# Side-chain swaps in a minibinder against a bacterial thioesterase domain-containing protein

Target, a bacterial thioesterase domain-containing protein: MTVPKTTPADQIAPGVTGLEQLQAMIAAGGRPPIGDTLEFSLTEAGDGWATFEGLPGRHAYNPIGTVHGGYAATLLDSACGCAAHSKLSAKQGYTTLELKVAYHRPLTDKTGPVRAEGKVVTFGRRAAFAEATIKDARGRIYATATSTLLVFER

Starting minibinder: PSEATAREIANYYRRLGQISEDAMADPNFSEAKYKKLADDLADELVAYAKKHVGDEWLAVLLQ

Structure prediction before any mutation:
């Protein structure tokens, strides 16, 4: 799950929709523990979409001198997952089954702020598909992802 | 799960991913079409995983 499973918020008041949960998270800062570690936050969400913003840097470098591919993957996973999360009824849950990431341009500490924009492609009773893109302030694409998610009733 | 069972579950994931890629590439995209294809395959996956792995697989999903 792209939102940490330790989030007490997924046990918030009965009747809260997924989008309402996301809006509450944004109001509280939008930064789960993984976002503190990797320096990114959920900043905006709507029906079937979500945006994360991050600042890639040396804190997330691989041993060979660029931002680790896992940083981009985690950011894209979060954007895809929260996009799907925004579609949930109060009685539904979800989990990511598979994430596929395509890398287009390396991230470095010179990239500056990036946005990961996730959106739902298909949202069914049992399965959902989402996609996400990481861009910098000039619109350059750094990485893209597709995500397959399971949807279930709680 | 056994390695064979884990591979079969991964194969279900890959097949779902192929439906997703097909949907994204379809110039005549119909969400209803891909929703049904995906839901039907996901039902098969759940049934398979319940039979061959049981509650262990479901516990991963429930976090």
């Amino acid at each position: 799950m792209t939102v940490p499973k330790t989030t007490p918020a997924d046990q918030i008041a009965p009747g809260v929709t997924g989008l309402e949960q996301l809006q509450a998270m944004i109001a509280a800062g939008g930064r789960p523990p993984i976002g503190d570690t990797l320096e990114f936050s959920l900043t905006e969400a709507g029906d079937g979409w979500a945006t994360f913003e991050g600042l890639p840097g040396r804190h997330a470098y691989n041993p060979i001198g660029t931002v680790h591919g896992g940083y981009a993957a985690t950011l894209l996973d979060s954007a895809c997952g929260c996009a799907a999360h925004s579609k949930l009824s109060a009685k539904q849950g979800y989990t990511t089954l598979e994430l596929k990431v395509a890398y287009h341009r390396p991230l470095t500490d010179k990239t500056g702020p990036v946005r990961a924009e996730g959106k739902v492609v298909t949202f069914g009773r049992r399965a959902a598909f989402a996609e996400a893109t990481i861009k910098d302030a000039r619109g350059r694409i750094y990485a893209t992802a597709t995500s397959t998610l399971l949807v279930f009733e709680r | 799960p056994s390695e064979a069972t884990a591979r079969e579950i991964a194969n279900y994931y890959r097949r779902l991913g192929q439906i997703s890629e097909d949907a994204m590439a379809d110039p005549n995209f119909s969400e209803a079409k891909y929703k049904k294809l995906a839901d039907d395959l996901a039902d098969e996956l759940v049934a398979y995983a319940k039979k061959h792995v049981g509650d262990e697989w479901l516990a991963v999903l429930l976090q």

All structures and outcomes here were computed, so statements about binding describe predicted interface quality and were never checked by experiment.

## Glutamate 31 to alanine, aspartate 39 to threonine, leucine 62 to methionine

In the starting binder, the first baseline, Glu31 on helix 2 touched target Thr122 and hydrogen-bonded to the Phe123 backbone. Binder Asp39 hydrogen-bonded to the target backbone from Arg125 to Ala127, and Leu62 in the binder's tail met target Phe152.

Predicted affinity fell. The candidate could not be placed reliably, so its contacts were unknown, though losing the Asp39 carboxylate was a plausible cause.

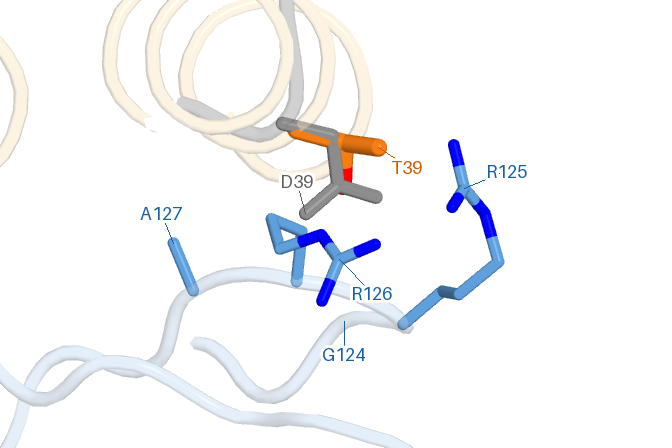
Binder aspartate 39 (gray) to threonine (orange), with target Gly124, Arg125, Arg126 and Ala127 in blue. Dashes in these pictures mark polar contacts in a single prediction; the discussion ignores those that don't recur across predictions.

## Alanine 42 to tyrosine, leucine 61 to histidine

Binder Ala42 on helix 2 rested against target Arg126, and binder Leu61 on helix 3 against target Thr95.

This candidate scored far below the baseline and had no trustworthy bound position. Tyrosine may have crowded the target's arginine loop, but the histidine could also have contributed.

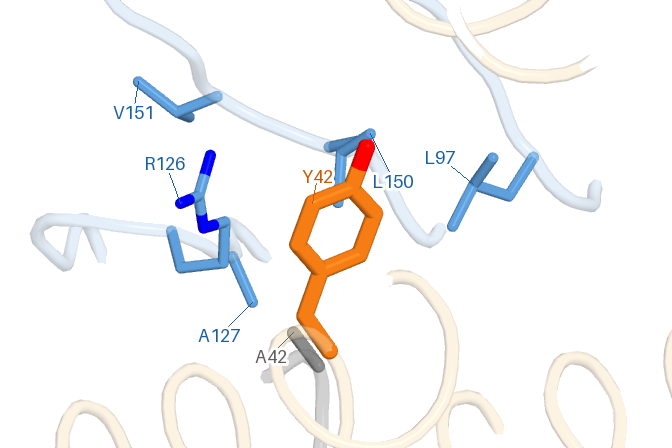
Alanine 42 to tyrosine, overlaid on the baseline pose, with target Leu97, Arg126 and Leu150.

## Leucine 16 to asparagine, methionine 24 to serine, leucine 45 to methionine

On binder helix 1, Leu16 contacted target Thr148, and Met24 lay against target Val121 and Thr146. Binder Leu45 on helix 2 grazed target Leu97.

Predicted affinity fell sharply, and the binding geometry was uncertain. The smaller, polar replacements on helix 1 probably removed hydrophobic cover from the target's strands.

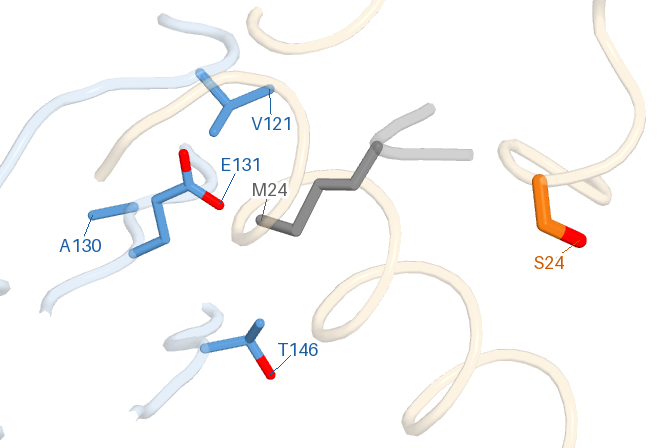
Methionine 24 to serine, overlaid on the baseline pose, with target Val121, Glu131 and Thr146.

## Glutamate 31 to glutamine, aspartate 43 to glutamate

On binder helix 2, Glu31 engaged target Thr122 and the Phe123 backbone, while Asp43 formed salt bridges with target Arg125 and Arg126.

The candidate scored about level with the baseline and was not kept. Binder Glu43 preserved the salt bridges, suggesting that charge mattered more than length. Gln31 lost the backbone hydrogen bond but stayed against target Thr122, which binder Lys35 now also reached.

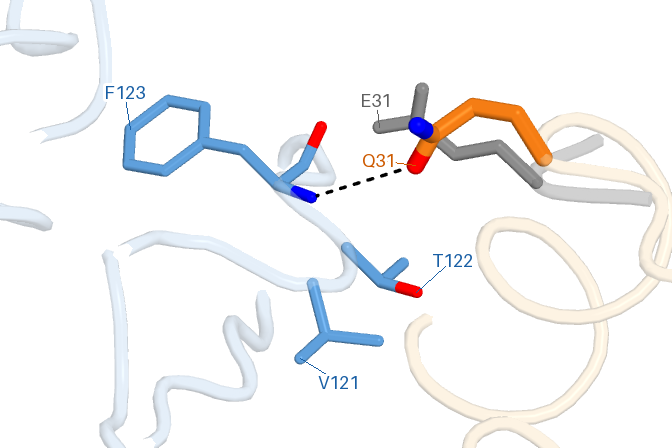
Glutamate 31 to glutamine, beside target Val121, Thr122 and Phe123.

## Tyrosine 13 to isoleucine, phenylalanine 29 to tyrosine

Binder Tyr13 on helix 1 leaned on target Leu97. Phe29, in the binder loop after that helix, touched target Val121.

Predicted affinity rose sharply, making this the new baseline. Ile13 contacted target Leu97 and Glu98. Tyr29 stayed against target Val121 and added hydrogen bonds to its backbone and to Thr122, although binder Glu31 lost its contacts. The added hydroxyl plausibly anchored the loop without sacrificing ring packing, but neither swap was tested alone.

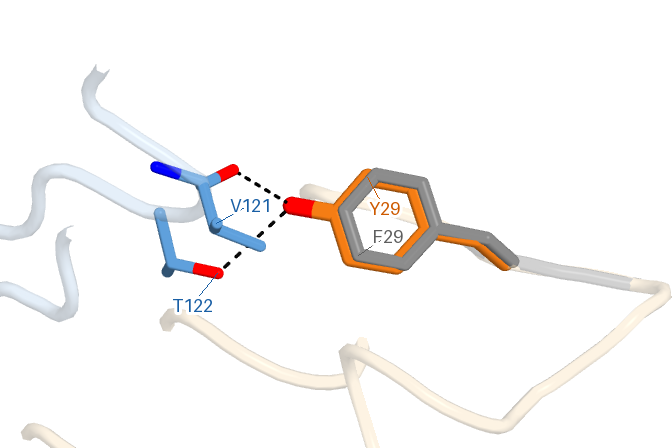
Phenylalanine 29 to tyrosine, with target Val121 and Thr122.

## Alanine 23 to glutamine

Binder Ala23 on helix 1 only brushed target Thr122. With glutamine there, predicted affinity was essentially unchanged, and the baseline stayed.

Gln23 hydrogen-bonded to target Thr122, but binder Met24 and Tyr29 both lost hold of target Val121. The gain and losses may have cancelled out.

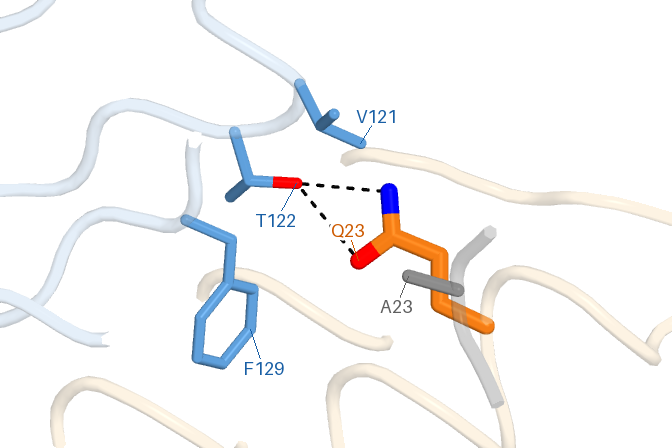
Alanine 23 to glutamine, near target Val121, Thr122 and Phe129.

## Isoleucine 13 to valine, leucine 16 to phenylalanine, tyrosine 34 to glutamate

Binder Ile13 sat against target Leu97 and Glu98, and Leu16 against target Thr148. Tyr34 on binder helix 2 had marginal contact with target Thr122.

The candidate scored below the baseline. Val13 kept the same partners, Phe16 added target Leu97 and Phe129, and Glu34 touched target Phe129 and hydrogen-bonded to Thr122. However, binder Met24 lost its packing and Tyr29 its bond to the target backbone, which perhaps outweighed those additions.

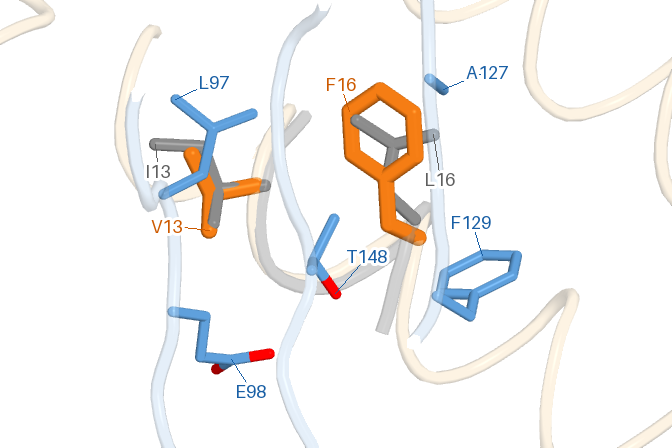
Leucine 16 to phenylalanine and isoleucine 13 to valine, with target Leu97, Glu98, Phe129 and Thr148.

## Isoleucine 13 to serine, lysine 35 to arginine, leucine 62 to lysine

Binder Ile13 covered target Leu97 and Glu98, Lys35 on helix 2 met target Gly124, and Leu62 lay against target Thr95 and Phe152.

Predicted affinity fell. Arg35 retained the glycine contact, but Ser13 hardly reached its partners, Lys62 found no stable contact, and binder Leu61 came off target Leu97. Lost hydrophobic packing seemed the likeliest explanation.

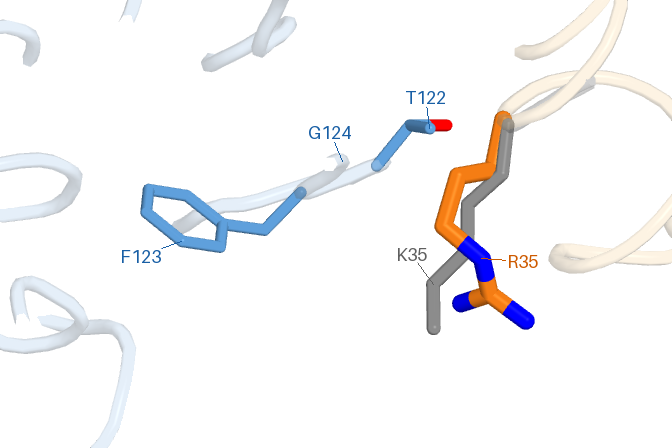
Lysine 35 to arginine, beside target Thr122, Phe123 and Gly124.

## Lysine 35 to alanine

This swap shortened binder Lys35, which had contacted target Gly124. The candidate scored above the baseline and replaced it.

Ala35 only skimmed target Thr122 to Gly124, while binder Glu31 regained its contact with target Thr122 and its hydrogen bond to the Phe123 backbone. Removing a long, positive side chain near the target's arginine loop may have let helix 2 settle more comfortably.

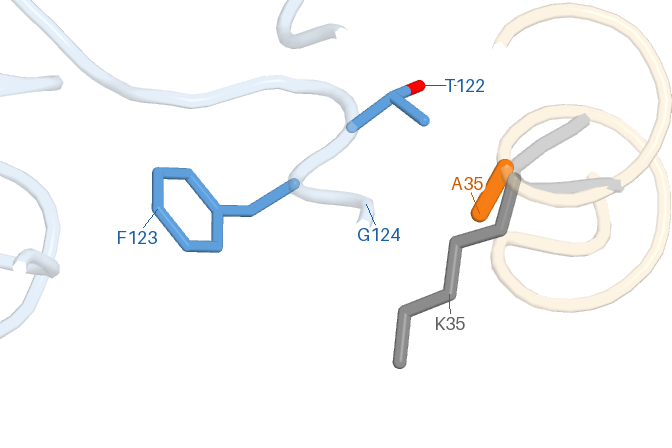
Lysine 35 to alanine, beside target Thr122, Phe123 and Gly124.

## Methionine 24 to lysine, aspartate 39 to phenylalanine, leucine 61 to phenylalanine

Binder Met24 covered target Val121 and Thr146, Asp39 gripped the target backbone from Arg125 to Ala127, and Leu61 lightly touched target Thr95 and Leu150.

Predicted affinity fell steeply. Lys24 formed a salt bridge with target Glu131, and Phe61 met target Leu97 and Leu150 while its backbone bonded to Thr95. Phe39 touched the target loop but could not supply aspartate's hydrogen bonds, probably a costly loss. Binder Ile19 and Tyr29 also lost packing, and binder Lys50 approached the like-charged target Arg126.

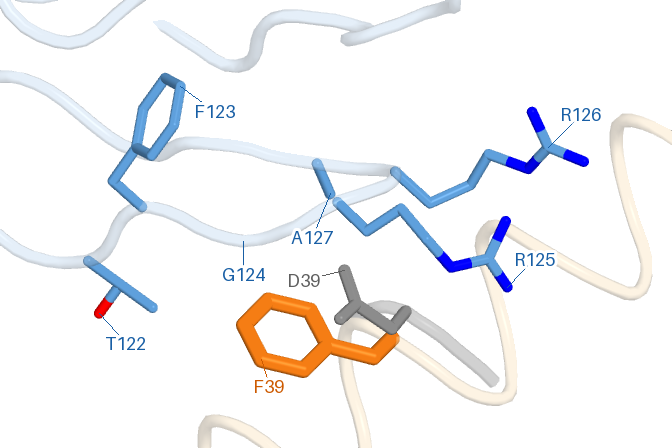
Aspartate 39 to phenylalanine, with target residues Thr122 through Ala127.

## Leucine 16 to asparagine

Binder Leu16, which rested on target Thr148, was now changed alone. The candidate scored far below the baseline.

Asn16 still touched that threonine, so the contacts did not explain the drop. Possibly the amide was partly buried without hydrogen-bond partners to repay the loss of water.

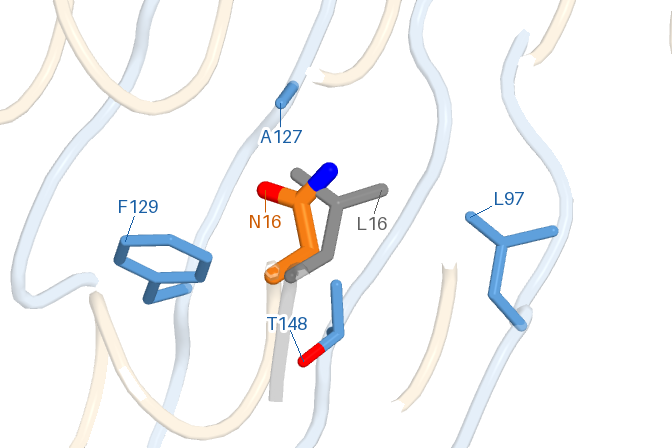
Leucine 16 to asparagine, among target Leu97, Ala127, Phe129 and Thr148.

## Leucine 16 to phenylalanine

Here an aromatic ring replaced binder Leu16 over target Thr148. Predicted affinity fell.

Phe16 reached target Leu97 and Phe129 as well, and the backbone of binder Leu61 gained a hydrogen bond to target Thr95. Despite the extra contacts, the rigid ring may have fitted less well than leucine.

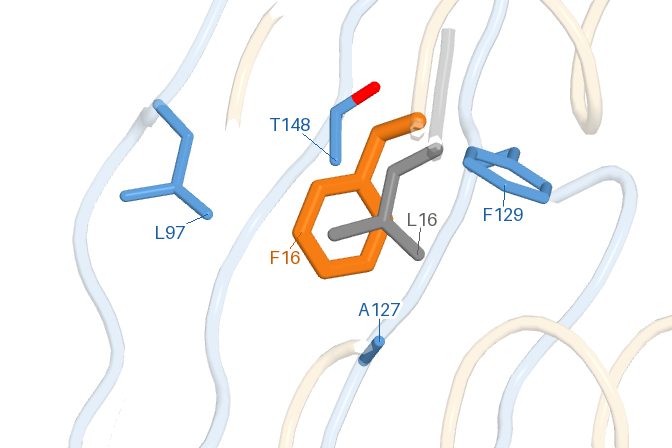
Leucine 16 to phenylalanine, among target Leu97, Ala127, Phe129 and Thr148.

## Methionine 24 to arginine

Binder Met24 spanned target Val121 and Thr146. The arginine candidate scored about even with the baseline and was not carried forward.

Arg24 kept only the threonine contact. Its long aliphatic stem probably stood in for part of methionine.

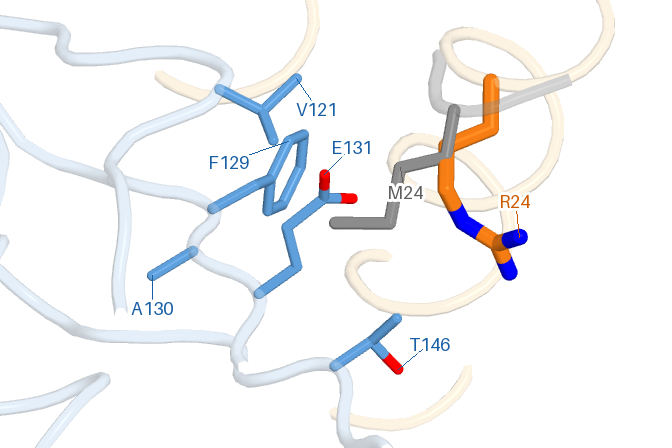
Methionine 24 to arginine, with target Val121, Glu131 and Thr146.

## Alanine 23 to valine, leucine 58 to glutamate

Binder Ala23 lay just within reach of target Thr122, and Leu58 on helix 3 pressed against target Phe152.

The pair scored below the baseline. Val23 reached target Phe129, and Glu58 remained against target Phe152. Binder Met24 gained target Glu131, while binder Leu16 lost target Thr148. Either a charge against an aromatic ring or a shift of helix 1 could have been responsible.

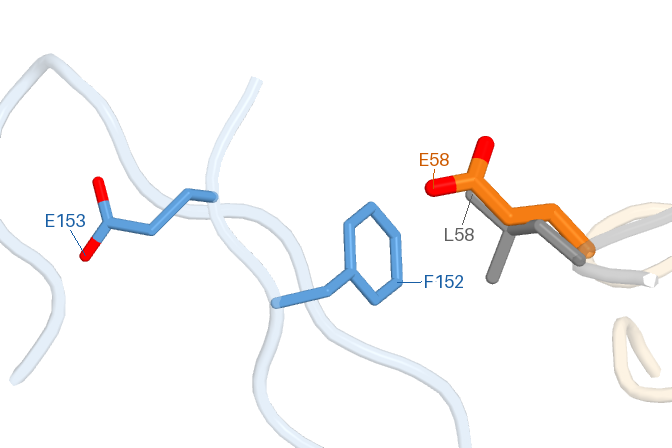
Leucine 58 to glutamate, near target Phe152 and Glu153.

## Glutamate 31 to methionine

Binder Glu31 touched target Thr122 and hydrogen-bonded to the Phe123 backbone. With methionine, predicted affinity fell a long way.

Met31 contacted both residues without the hydrogen bond, and binder Trp57 gained target Leu150. Earlier candidates had lost that bond without an overall penalty, so its absence was an incomplete explanation. The site may prefer a polar side chain, which would fit the tolerance of glutamine.

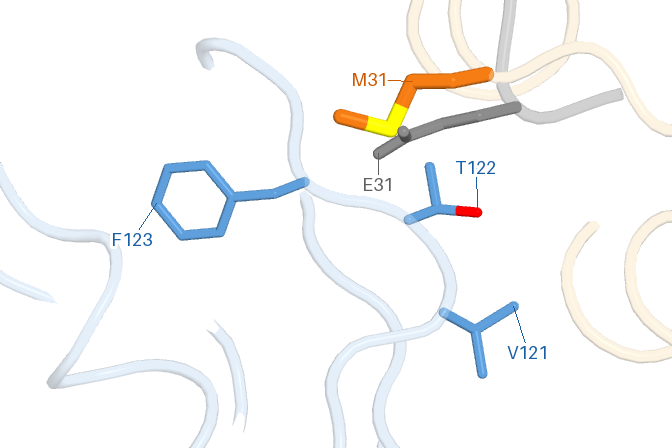
Glutamate 31 to methionine, beside target Val121, Thr122 and Phe123.

## Glutamate 21 to aspartate, alanine 38 to glycine, leucine 62 to methionine

Binder Glu21 on helix 1 formed a salt bridge with target Lys100, Ala38 on helix 2 touched target Phe129, and Leu62 contacted target Thr95 and Phe152.

Predicted affinity rose, and all three swaps entered the baseline. Asp21 and Met62 kept their predecessors' partners, while Gly38 only grazed target Ala127 and Phe129. The contacts offered no clear reason for the gain, and no single swap could be credited.

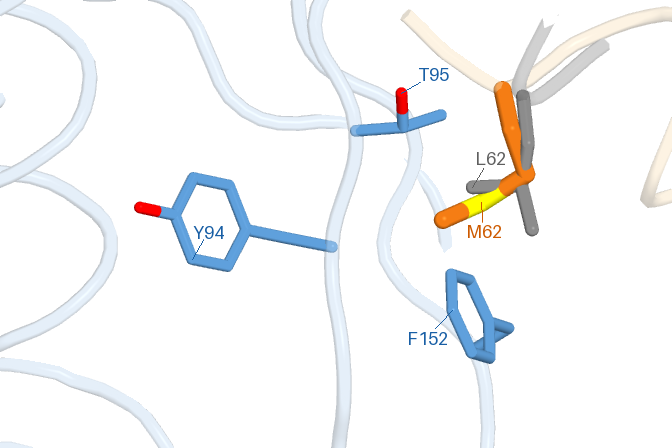
Leucine 62 to methionine, with target Tyr94, Thr95 and Phe152.

## Leucine 16 to methionine

Binder Leu16 still sat on target Thr148. Swapping in methionine left predicted affinity about where it was, so leucine stayed.

Met16 kept that contact and added target Leu97. Together with the asparagine and phenylalanine results, this suggested a preference for a medium-sized, nonaromatic hydrophobic residue.

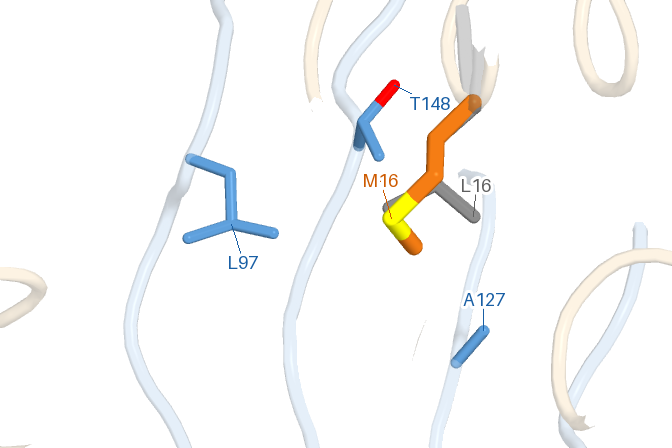
Leucine 16 to methionine, among target Leu97, Ala127 and Thr148.

## The final design and what the predictions favored

The best design overall: PSEATAREIANYIRRLGQISDDAMADPNYSEAKYAKLGDDLADELVAYAKKHVGDEWLAVLMQ

It scored far above the start and had a confidently predicted interface. It carried tyrosine 13 to isoleucine, glutamate 21 to aspartate, phenylalanine 29 to tyrosine, lysine 35 to alanine, alanine 38 to glycine and leucine 62 to methionine.

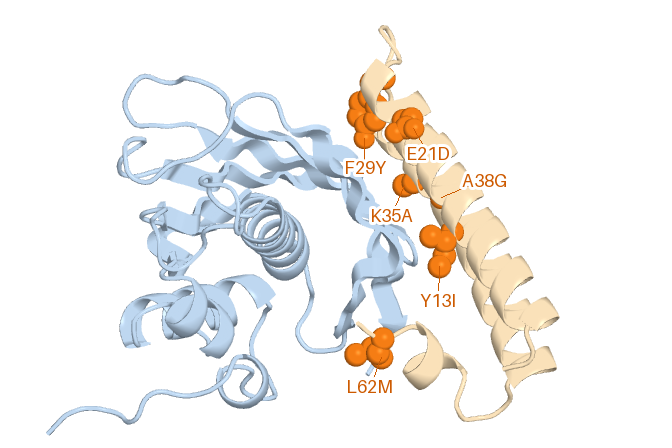
The final complex, with the target pale blue, the binder pale orange and side chains that differ from the start as orange spheres.

Across the target's strands, the predictions favored mostly hydrophobic side chains of moderate size. Binder Ile13 lay on target Leu97 and Glu98, Leu16 on target Thr148, Ile19 and Ser20 on target Phe129, and Met24 on target Val121 and Thr146. Methionine was tolerated at binder position 16, and arginine at 24. At the binder's far end, Leu58 and Met62 covered target Phe152, while Gln63 hydrogen-bonded with target Thr95 and Thr96.

Along target Val121 to Ala127, they favored hydrogen bonding and complementary charge. Binder Tyr29, Glu31 and Asp39 bonded to the target backbone, and an acidic residue at binder position 43 paired with target Arg125 and Arg126. Small residues at binder positions 35, 38 and 42 accompanied this fit, although only Ala35 was tested alone.

The clearest things to avoid in the binder were asparagine or phenylalanine at 16 and methionine at 31. Combined swaps also argued, less directly, against replacing Asp39, adding bulk at 42, or putting serine at 13 or charges at 58 and 62. Extra contacts did not by themselves raise predicted affinity, particularly when existing ones were lost in exchange.